User: How does the starting nanobody sit on its target, the bacterial plasmid stabilization protein ParE?
Target: MAHIKLTRRANLDLVAIYDYSTEQWGEHVADEYINGLQNVLLLLQDNPKLLTYNPTISSRFQCFRHQKHWLICETIGDVIIVLTVLHTSMNLLENLKKYEPSLEQEAETLYKRLKN
Starting nanobody: QVQLVESGGGLVQAGGSLRLSCAASGSIGRFNRMGWYRQAPGKQRELVAAIGIAGSTEYADSVKGRFTISRDNAKNTVYLQMNSLKPGDTAVYYCNLVGFIDYSLYRYWGQGTQVTVSS

Predicted structure:
Amino acid sequence: MAHIKLTRRANLDLVAIYDYSTEQWGEHVADEYINGLQNVLLLLQDNPKLLTYNPTISSRFQCFRHQKHWLICETIGDVIIVLTVLHTSMNLLENLKKYEPSLEQEAETLYKRLKN
Amino acid sequence: QVQLVESGGGLVQAGGSLRLSCAASGSIGRFNRMGWYRQAPGKQRELVAAIGIAGSTEYADSVKGRFTISRDNAKNTVYLQMNSLKPGDTAVYYCNLVGFIDYSLYRYWGQGTQVTVSS
């Protein structure tokens, strides 16, 4: 069983998705989306090998799709770190290459805090 | 840390009703989801019903139309109204909480409450 940890960036992404969905479609729809995301995270926690690389998204980070978003992750030991949550309509390859150094630093920092 | 306190289980005849309750104490975070799983002897634990913070629900196909999940956010309490009970509903029912605490995904379980449906 893996442990799921969100970076501060990933947490802010979830809040933004929830708030946008609430504004567009109401709290019930936003709630359903977050419930579905939690189900995906629980699935990954129980089955970490489902988290794989997709070269069309990133050659550096692991990815998993939930509806209209990609979970961008890195596994360090028994911890799956959710780095960011990005909409499928974005140019993911270019955006992830641009942000790669900061995402790597965020994951390292979080992992060190977990080990201490 | 979270504690889940369950109540409401028992013995009931087929066709009868029971209402389960589960109160969560401690810090449960924002995007939390509460629900019920059940486990019969020799079977895997399975989802029965879950409900999100804004009332969005999920039900197992086997209980749709007979069971209703609800929650009281002021009390951090989830309820399962079980109607038209069948012997196949006999199981230990576990309260479940999934949420984010300090940016970590957590899953908590209650101790379980026995539901027995006699034919």
């Amino acid at each position: 069983m893996a442990h799921i940890k969100l970076t501060r960036r990933a947490n802010l992404d979830l809040v933004a998705i929830y708030d946008y969905s609430t504004e567009q479609w109401g709290e019930h729809v936003a709630d359903e989306y977050i419930n579905g995301l939690q189900n995906v995270l629980l699935l990954l926690q129980d089955n970490p090998k489902l988290l794989t690389y997709n070269p069309t998204i990133s050659s550096r980070f692991q990815c998993f799709r939930h509806q209209k978003h990609w979970l961008i992750c890195e596994t360090i030991g028994d911890v799956i770190i959710v780095l960011t949550v990005l909409h499928t309509s974005m140019n993911l390859l270019e955006n992830l290459k641009k942000y790669e150094p900061s995402l790597e630093q965020e994951a390292e920092t979080l992992y060190k805090r977990l080990k201490n | 840390q979270v504690q889940l306190v369950e109540s409401g289980g028992g013995l009931v005849q087929a066709g009868g009703s029971l209402r389960l309750s589960c109160a969560a104490s401690g810090s449960i975070g924002r995007f939390n989801r509460m629900g019920w799983y059940r486990q019969a002897p020799g079977k895997q634990r399975e989802l029965v019903a879950a409900i999100g913070i804004a009332g969005s629900t999920e039900y197992a196909d086997s209980v749709k139309g007979r069971f209703t999940i609800s929650r009281d956010n002021a009390k951090n309490t989830v309820y399962l109204q079980m109607n038209s009970l069948k012997p196949g509903d006999t199981a230990v029912y576990y309260c479940n909480l999934v949420g984010f605490i300090d940016y970590s995904l957590y899953r908590y379980w209650g101790q379980g409450t026995q539901v027995t449906v006699s034919s």

Model: All structures here are modelled, so every binding effect is a prediction rather than a measurement. Numbering runs sequentially along each chain.

In the nanobody's CDR1, R30 forms a salt bridge with target D19, and F31 rests against target V15, Y18 and I34. CDR2 residues 53 to 56 hydrogen-bond through their backbone to target D31. In CDR3, Y103 and L105 pair backbone to backbone with target strand residues L6 and I4, while V98, F100 and L105 cover target L41 and L42.

User: Nanobody A54 touches target E27 and D31, V98 meets target Q38 and L42, and D102 grazes target K5. What does A54N/V98Y/D102Y do?

Model: Predicted binding is far weaker. The variant has no reliable placement on ParE. All three side chains grow, so crowding is possible, but there are no contacts to confirm it.

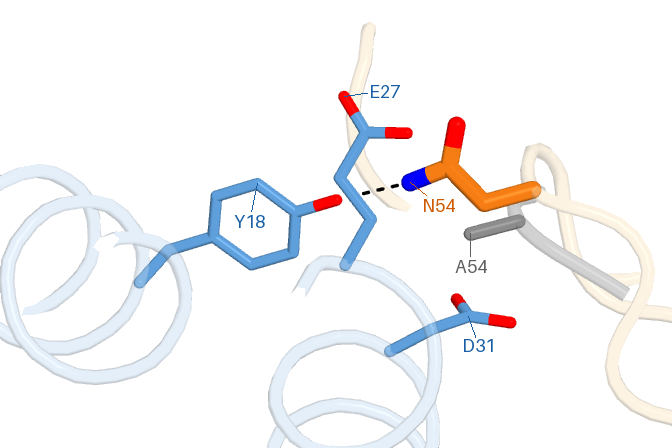
A54N near target Y18, E27 and D31, with the old side chain gray, the new one orange and target residues blue. The close-ups each come from a single predicted structure, whose polar contacts are dashed; the discussion ignores those that don't recur across predictions.

User: What about R33I/S56A/R107Q? R33 hydrogen-bonds to target N39, S56 lies against target D31 and E32, and R107 forms a salt bridge with target D46.

Model: This variant is superior by the score and becomes the current lead. I33 contacts target N35 and Q38, A56 retains the backbone bond to D31, and Q107 only brushes target L42. The N39 bond and D46 bridge disappear, so neither seems essential; exposed polar contacts often gain little over contact with water.

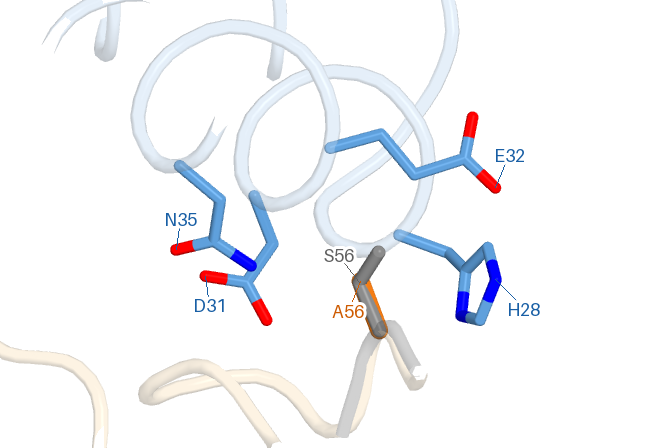
S56A beside target H28, D31, E32 and N35.

User: Next is F31Y/V98N/S104D. F31 touches target L14, V15, Y18 and I34, V98 meets target L42, and S104 hydrogen-bonds to target K5.

Model: The modelled interaction gets much weaker. N98 gains a hydrogen bond to target Q38 and D104 a salt bridge to K5, but Y31 loses L14, V15 and a backbone bond to Q38. Its hydroxyl may fit poorly in that nonpolar patch.

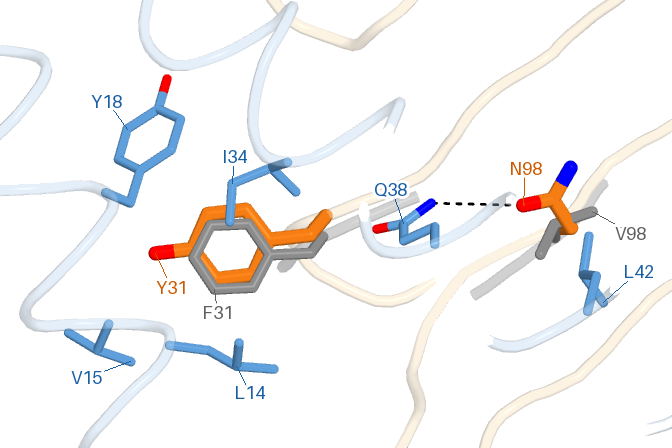
F31Y and V98N among target L14, V15, Y18, I34, Q38 and L42.

User: Y103 lies on target L6, R8 and N11, and L105 on target I4, L41 and L42. How does Y103R/L105R fare?

Model: It is far inferior by the score, with no dependable pose. Plausibly, one arginine brings positive charge near target R8 while the other puts it in a hydrophobic patch.

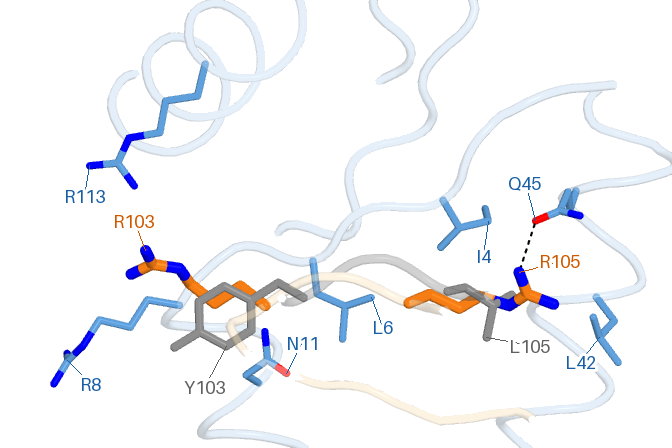
Y103R and L105R with target I4, L6, R8, N11, L42, Q45 and R113.

User: And N32P/G52E/I53L/F100L? N32 and G52 skim target N35, I53 bonds to target D31, and F100 contacts target L6, Q38 and L41.

Model: Predicted binding is much weaker, and the complex is too uncertain to read. Proline could distort CDR1, or glutamate could repel target D31.

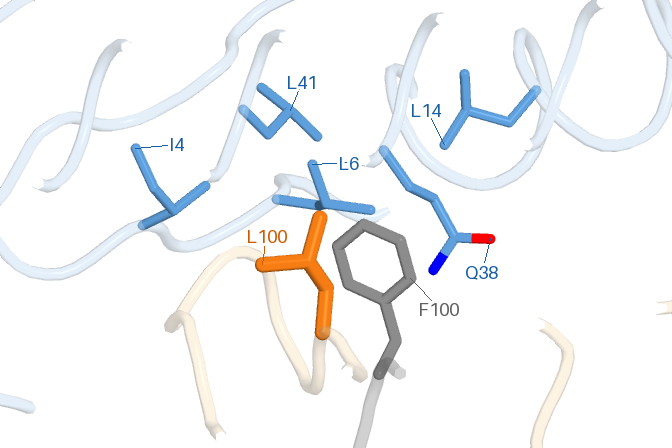
F100L, overlaid on the earlier design's pose, near target I4, L6, L14, Q38 and L41.

User: R30K/F100M/Y103K changes the salt bridge to target D19 and both aromatics on target L6. What happens?

Model: The modelled interaction weakens greatly. K30 holds no stable contact, M100 keeps only L6, and K103 preserves the strand pairing but sits against target R8. The lost bridge and neighbouring positive charges could both contribute; lysine lacks arginine's reach and broad hydrogen-bonding tip.

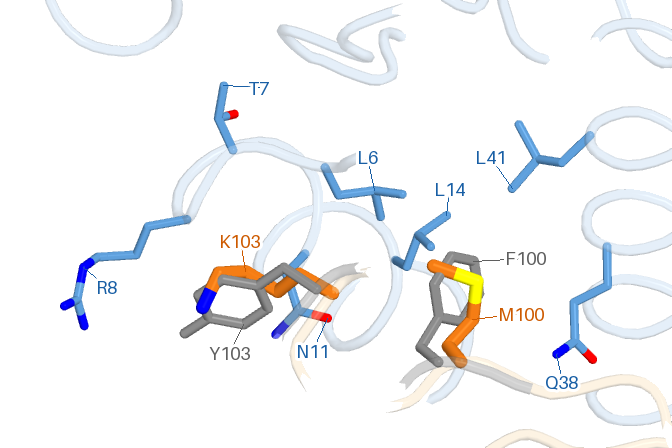
Y103K and F100M with target L6, T7, R8, N11, L14, Q38 and L41.

User: What of N32S/A56V? N32 lightly touches target N35 and Q38, and A56 sits against target D31 and E32.

Model: By the score, it is far inferior. S32 loses its light contacts, while V56 keeps the backbone bond and adds target H28. Those contacts hardly explain the drop, though either substitution might alter loop shape.

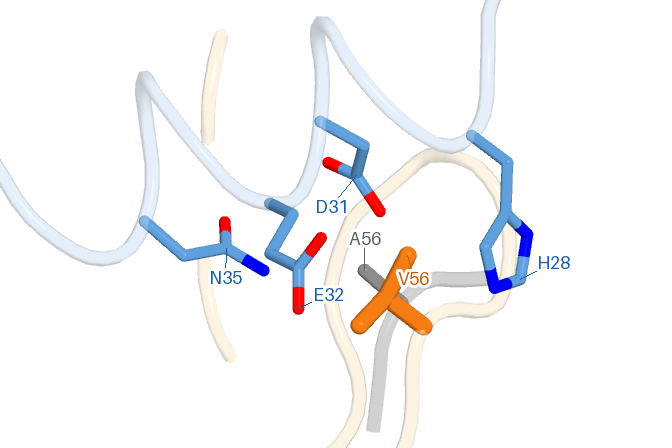
A56V beside target H28, D31, E32 and N35.

User: Consider I33R/T57A/F100I/S104D. I33 contacts target N35 and Q38, T57 has no lasting contact, F100 covers target L6, Q38 and L41, and S104 bonds to target K5.

Model: Predicted binding is weaker. R33 regains target N39 but gives up Q38, I100 touches only L6, and D104 forms a salt bridge with K5. The new polar contacts may not repay the cost of shedding water.

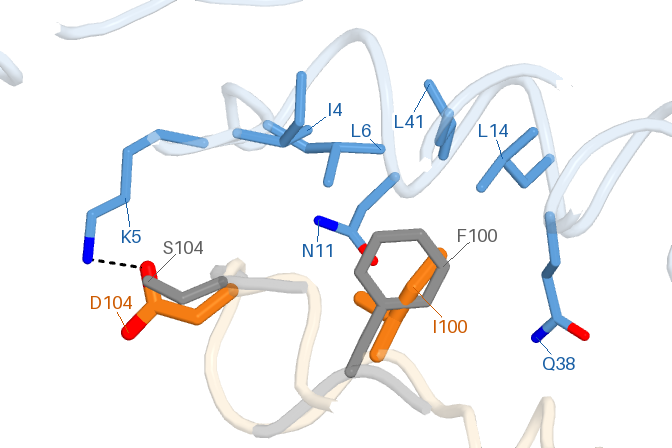
F100I and S104D with target I4, K5, L6, N11, L14, Q38 and L41.

User: How about A54K/V98Q/Y103T? A54 touches target E27 and D31, V98 target L42, and Y103 target L6, R8 and N11.

Model: The variant is greatly inferior by the score. K54 gains a salt bridge to E27 and Q98 a hydrogen bond involving target Q38, but T103 loses R8 and N11. Nanobody L105 also loses its backbone bond to target I4, suggesting that the strand pairing loosens.

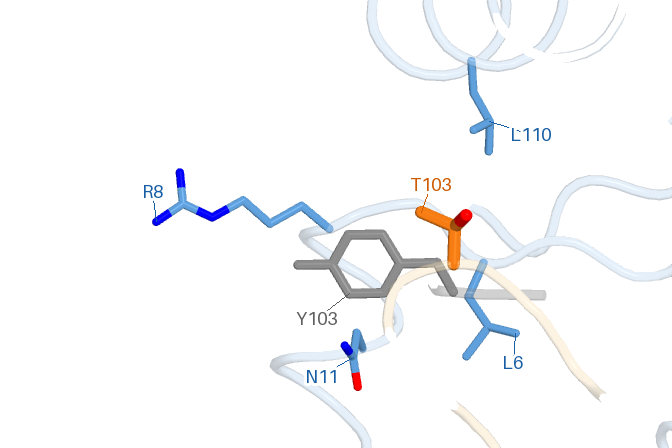
Y103T near target L6, R8, N11 and L110.

User: In I33V/G52N/A56S/G99K, I33 starts on target N35 and Q38, A56 on target D31 and E32, and the glycines just brush target D31, N35 and Q38. What is predicted?

Model: Much weaker binding is predicted, without a trustworthy pose. The glycines may occupy tight spaces or adopt backbone angles that other residues resist.

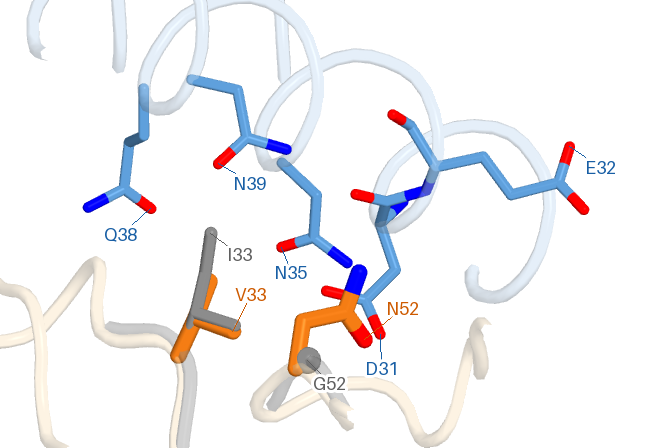
I33V and G52N, overlaid on the earlier design's pose, near target D31, E32, N35, Q38 and N39.

User: G52R/I53L/A56Y/E58Y is all in CDR2, where G52, I53 and A56 lie by target D31 and E58 grazes target N39. How does it compare?

Model: The modelled interaction gets far weaker, and no convincing placement emerges. Bulk at 52 and 56 could keep the loop's backbone away from D31. All three variants replacing G52 lose a reliable pose, although each carries other substitutions.

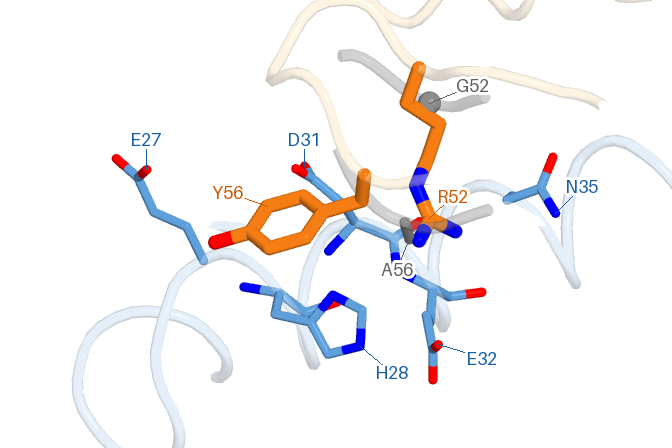
A56Y and G52R with target E27, H28, D31, E32 and N35.

User: What does I53V/T57A/F100I/S104T do? I53 bonds to target D31, T57 has no regular partner, F100 covers target L6, Q38 and L41, and S104 bonds to target K5.

Model: Predicted binding is stronger, making this the current lead. V53 and T104 preserve their hydrogen bonds, I100 touches only L6, and nanobody Y103 adds target T7. Threonine's preference for strands may help. T57A/F100I also appears in the weaker I33R/T57A/F100I/S104D variant, so the difference between those two lies at 33, 53 or 104.

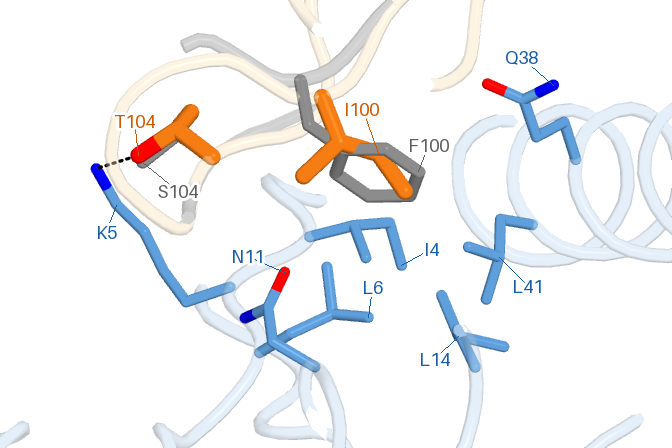
F100I and S104T with target I4, K5, L6, N11, L14, Q38 and L41.

User: Then comes I33P/A54G/A56S/T104S. I33 meets target N35 and Q38, A54 and A56 flank target D31, and T104 bonds to target K5.

Model: Against the current lead, it is far inferior by the score. The backbone bonds to D31 survive, but G54 loses its packing on target E27 and D31, and S56 trades target E32 for H28. P33 and S104 keep their contacts. Proline and glycine may unsettle the loops.

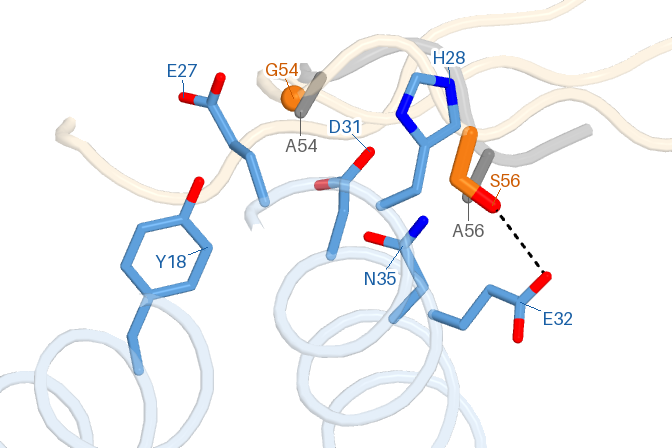
A56S and A54G near target Y18, E27, H28, D31, E32 and N35.

User: V98 touches target L42, and Y106 has no persistent contact. What follows from V98L/Y106R?

Model: The modelled interaction gets stronger, and this becomes the current lead. L98 reaches target Q38 as well as L42, while R106 sits near the like charge of target K5. Leucine's longer nonpolar side chain is the likelier benefit, though neither substitution is tested alone.

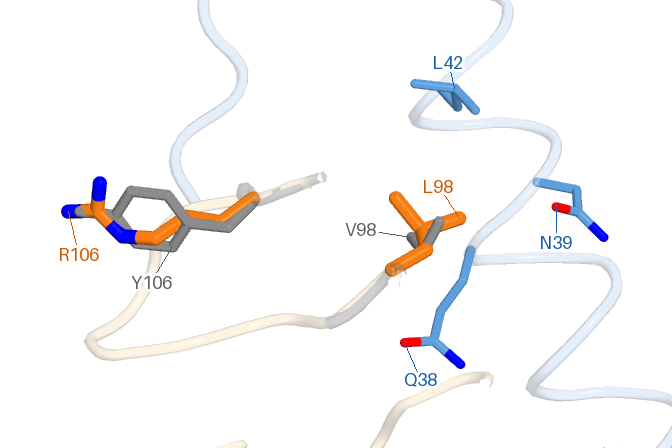
V98L and Y106R with target Q38, N39 and L42.

User: What about R30K/F31L/Y103T? R30 contacts target V15 and D19, F31 target L14, V15, Y18 and I34, and Y103 target L6 through R8, plus N11.

Model: Predicted binding is weaker. K30 again loses the salt bridge, L31 retains only Y18 and I34, and T103 keeps just its backbone bond to L6. The smaller side chains probably cover too little surface.

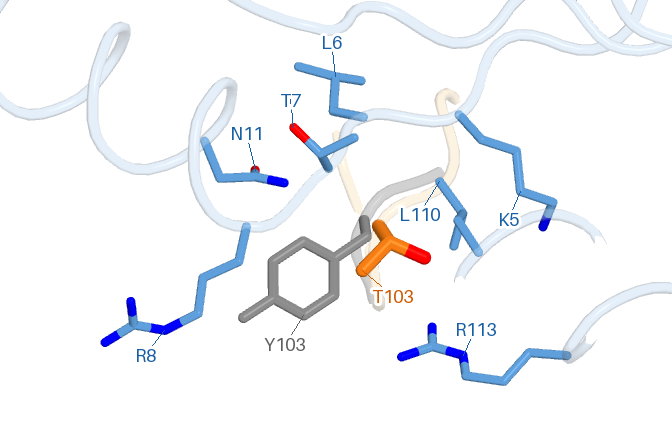
Y103T with target K5, L6, T7, R8, N11, L110 and R113.

User: And F31N/L105A, with F31 on that same patch and L105 on target I4, L41 and L42?

Model: It is markedly inferior by the score. N31 makes a backbone bond to target Q38 but loses L14 and V15, and A105 no longer reaches L42. Both hydrophobic patches appear underfilled.

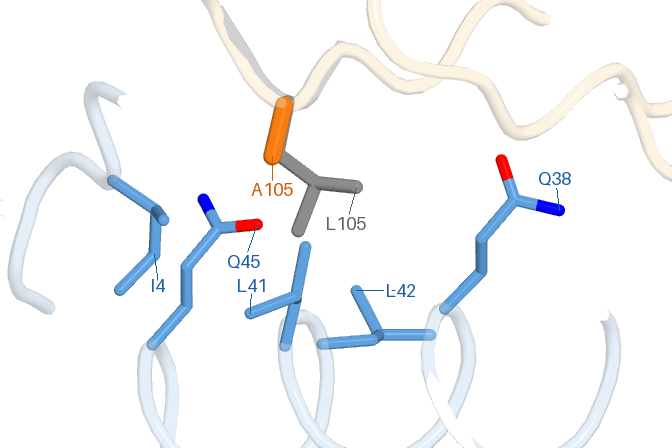
L105A near target I4, Q38, L41, L42 and Q45.

User: F31M/T104Y/L105I changes those two residues along with T104, which hydrogen-bonds to target K5. How does it fare?

Model: The modelled interaction gets weaker. M31 retains only target L14 and I34, and Y104 touches target L114 but loses the K5 bond. I105 keeps leucine's contacts, yet nanobody I100 loses target L6. Hydrophobic character alone seems insufficient without a matching shape.

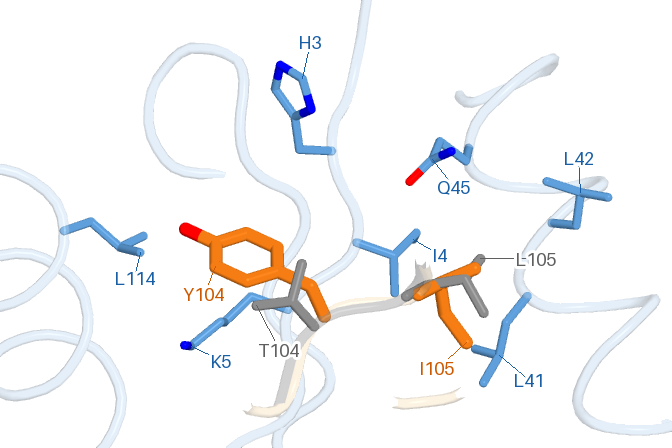
L105I and T104Y with target H3, I4, K5, L41, L42, Q45 and L114.

User: What does R30K/A56H/L98F/I100W give? R30 pairs with target D19, A56 lies on target D31 and E32, L98 on target Q38 and L42, and I100 on target L6.

Model: Predicted binding is far weaker, with no credible pose. Three added rings may overcrowd the interface, and lysine probably forfeits the D19 bridge again.

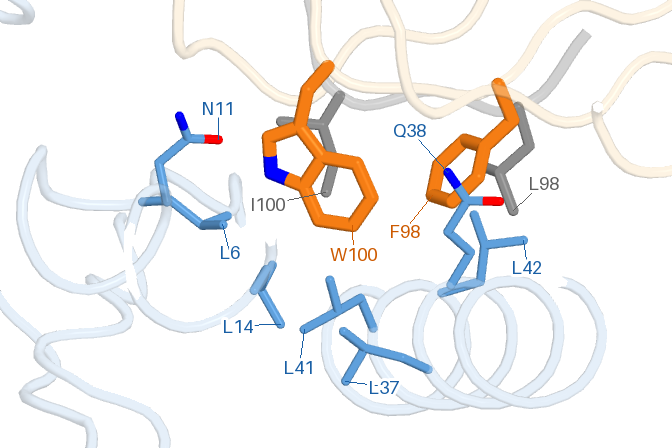
I100W and L98F near target L6, N11, L14, L37, Q38, L41 and L42.

User: Which design is best overall?

Model: The current lead, carrying R33I/I53V/S56A/T57A/V98L/F100I/S104T/Y106R/R107Q, is far superior to the start by the score and has a confidently modelled interface.
Final nanobody: QVQLVESGGGLVQAGGSLRLSCAASGSIGRFNIMGWYRQAPGKQRELVAAIGVAGAAEYADSVKGRFTISRDNAKNTVYLQMNSLKPGDTAVYYCNLLGIIDYTLRQYWGQGTQVTVSS

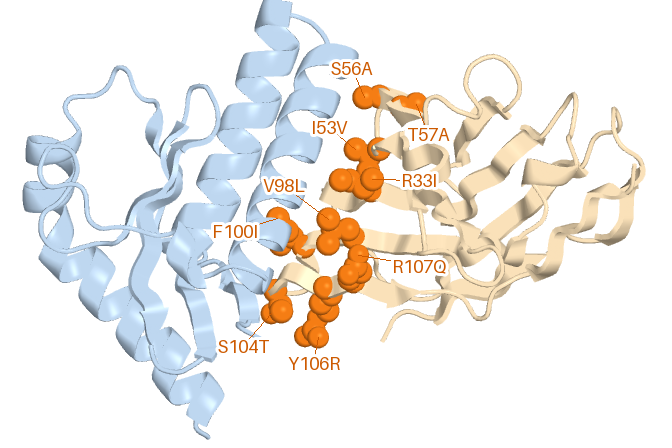
The whole final complex, with the target pale blue, the nanobody pale orange and side chains that differ from the start as orange spheres.

User: What does ParE want from a binder?

Model: Because the substitutions come in groups, individual preferences are inferences. In CDR1, the predictions favor arginine at 30 for target D19, phenylalanine at 31 for target L14, V15, Y18 and I34, and isoleucine at 33 against target N35 and Q38. They favor a compact CDR2, with G52, A54, G55 and A56, whose backbone hydrogen-bonds to target D31.

In CDR3, they favor backbone pairing with target I4 and L6, with tyrosine at 103, a small hydroxyl side chain at 104 for target K5, and aliphatic residues at 98, 100 and 105 over target L6, L41 and L42.

They disfavor bulk in CDR2, replacing G52, polar or aromatic residues at 98, shrinking 31, 103 or 105, and adding salt bridges at the expense of packing or strand pairing.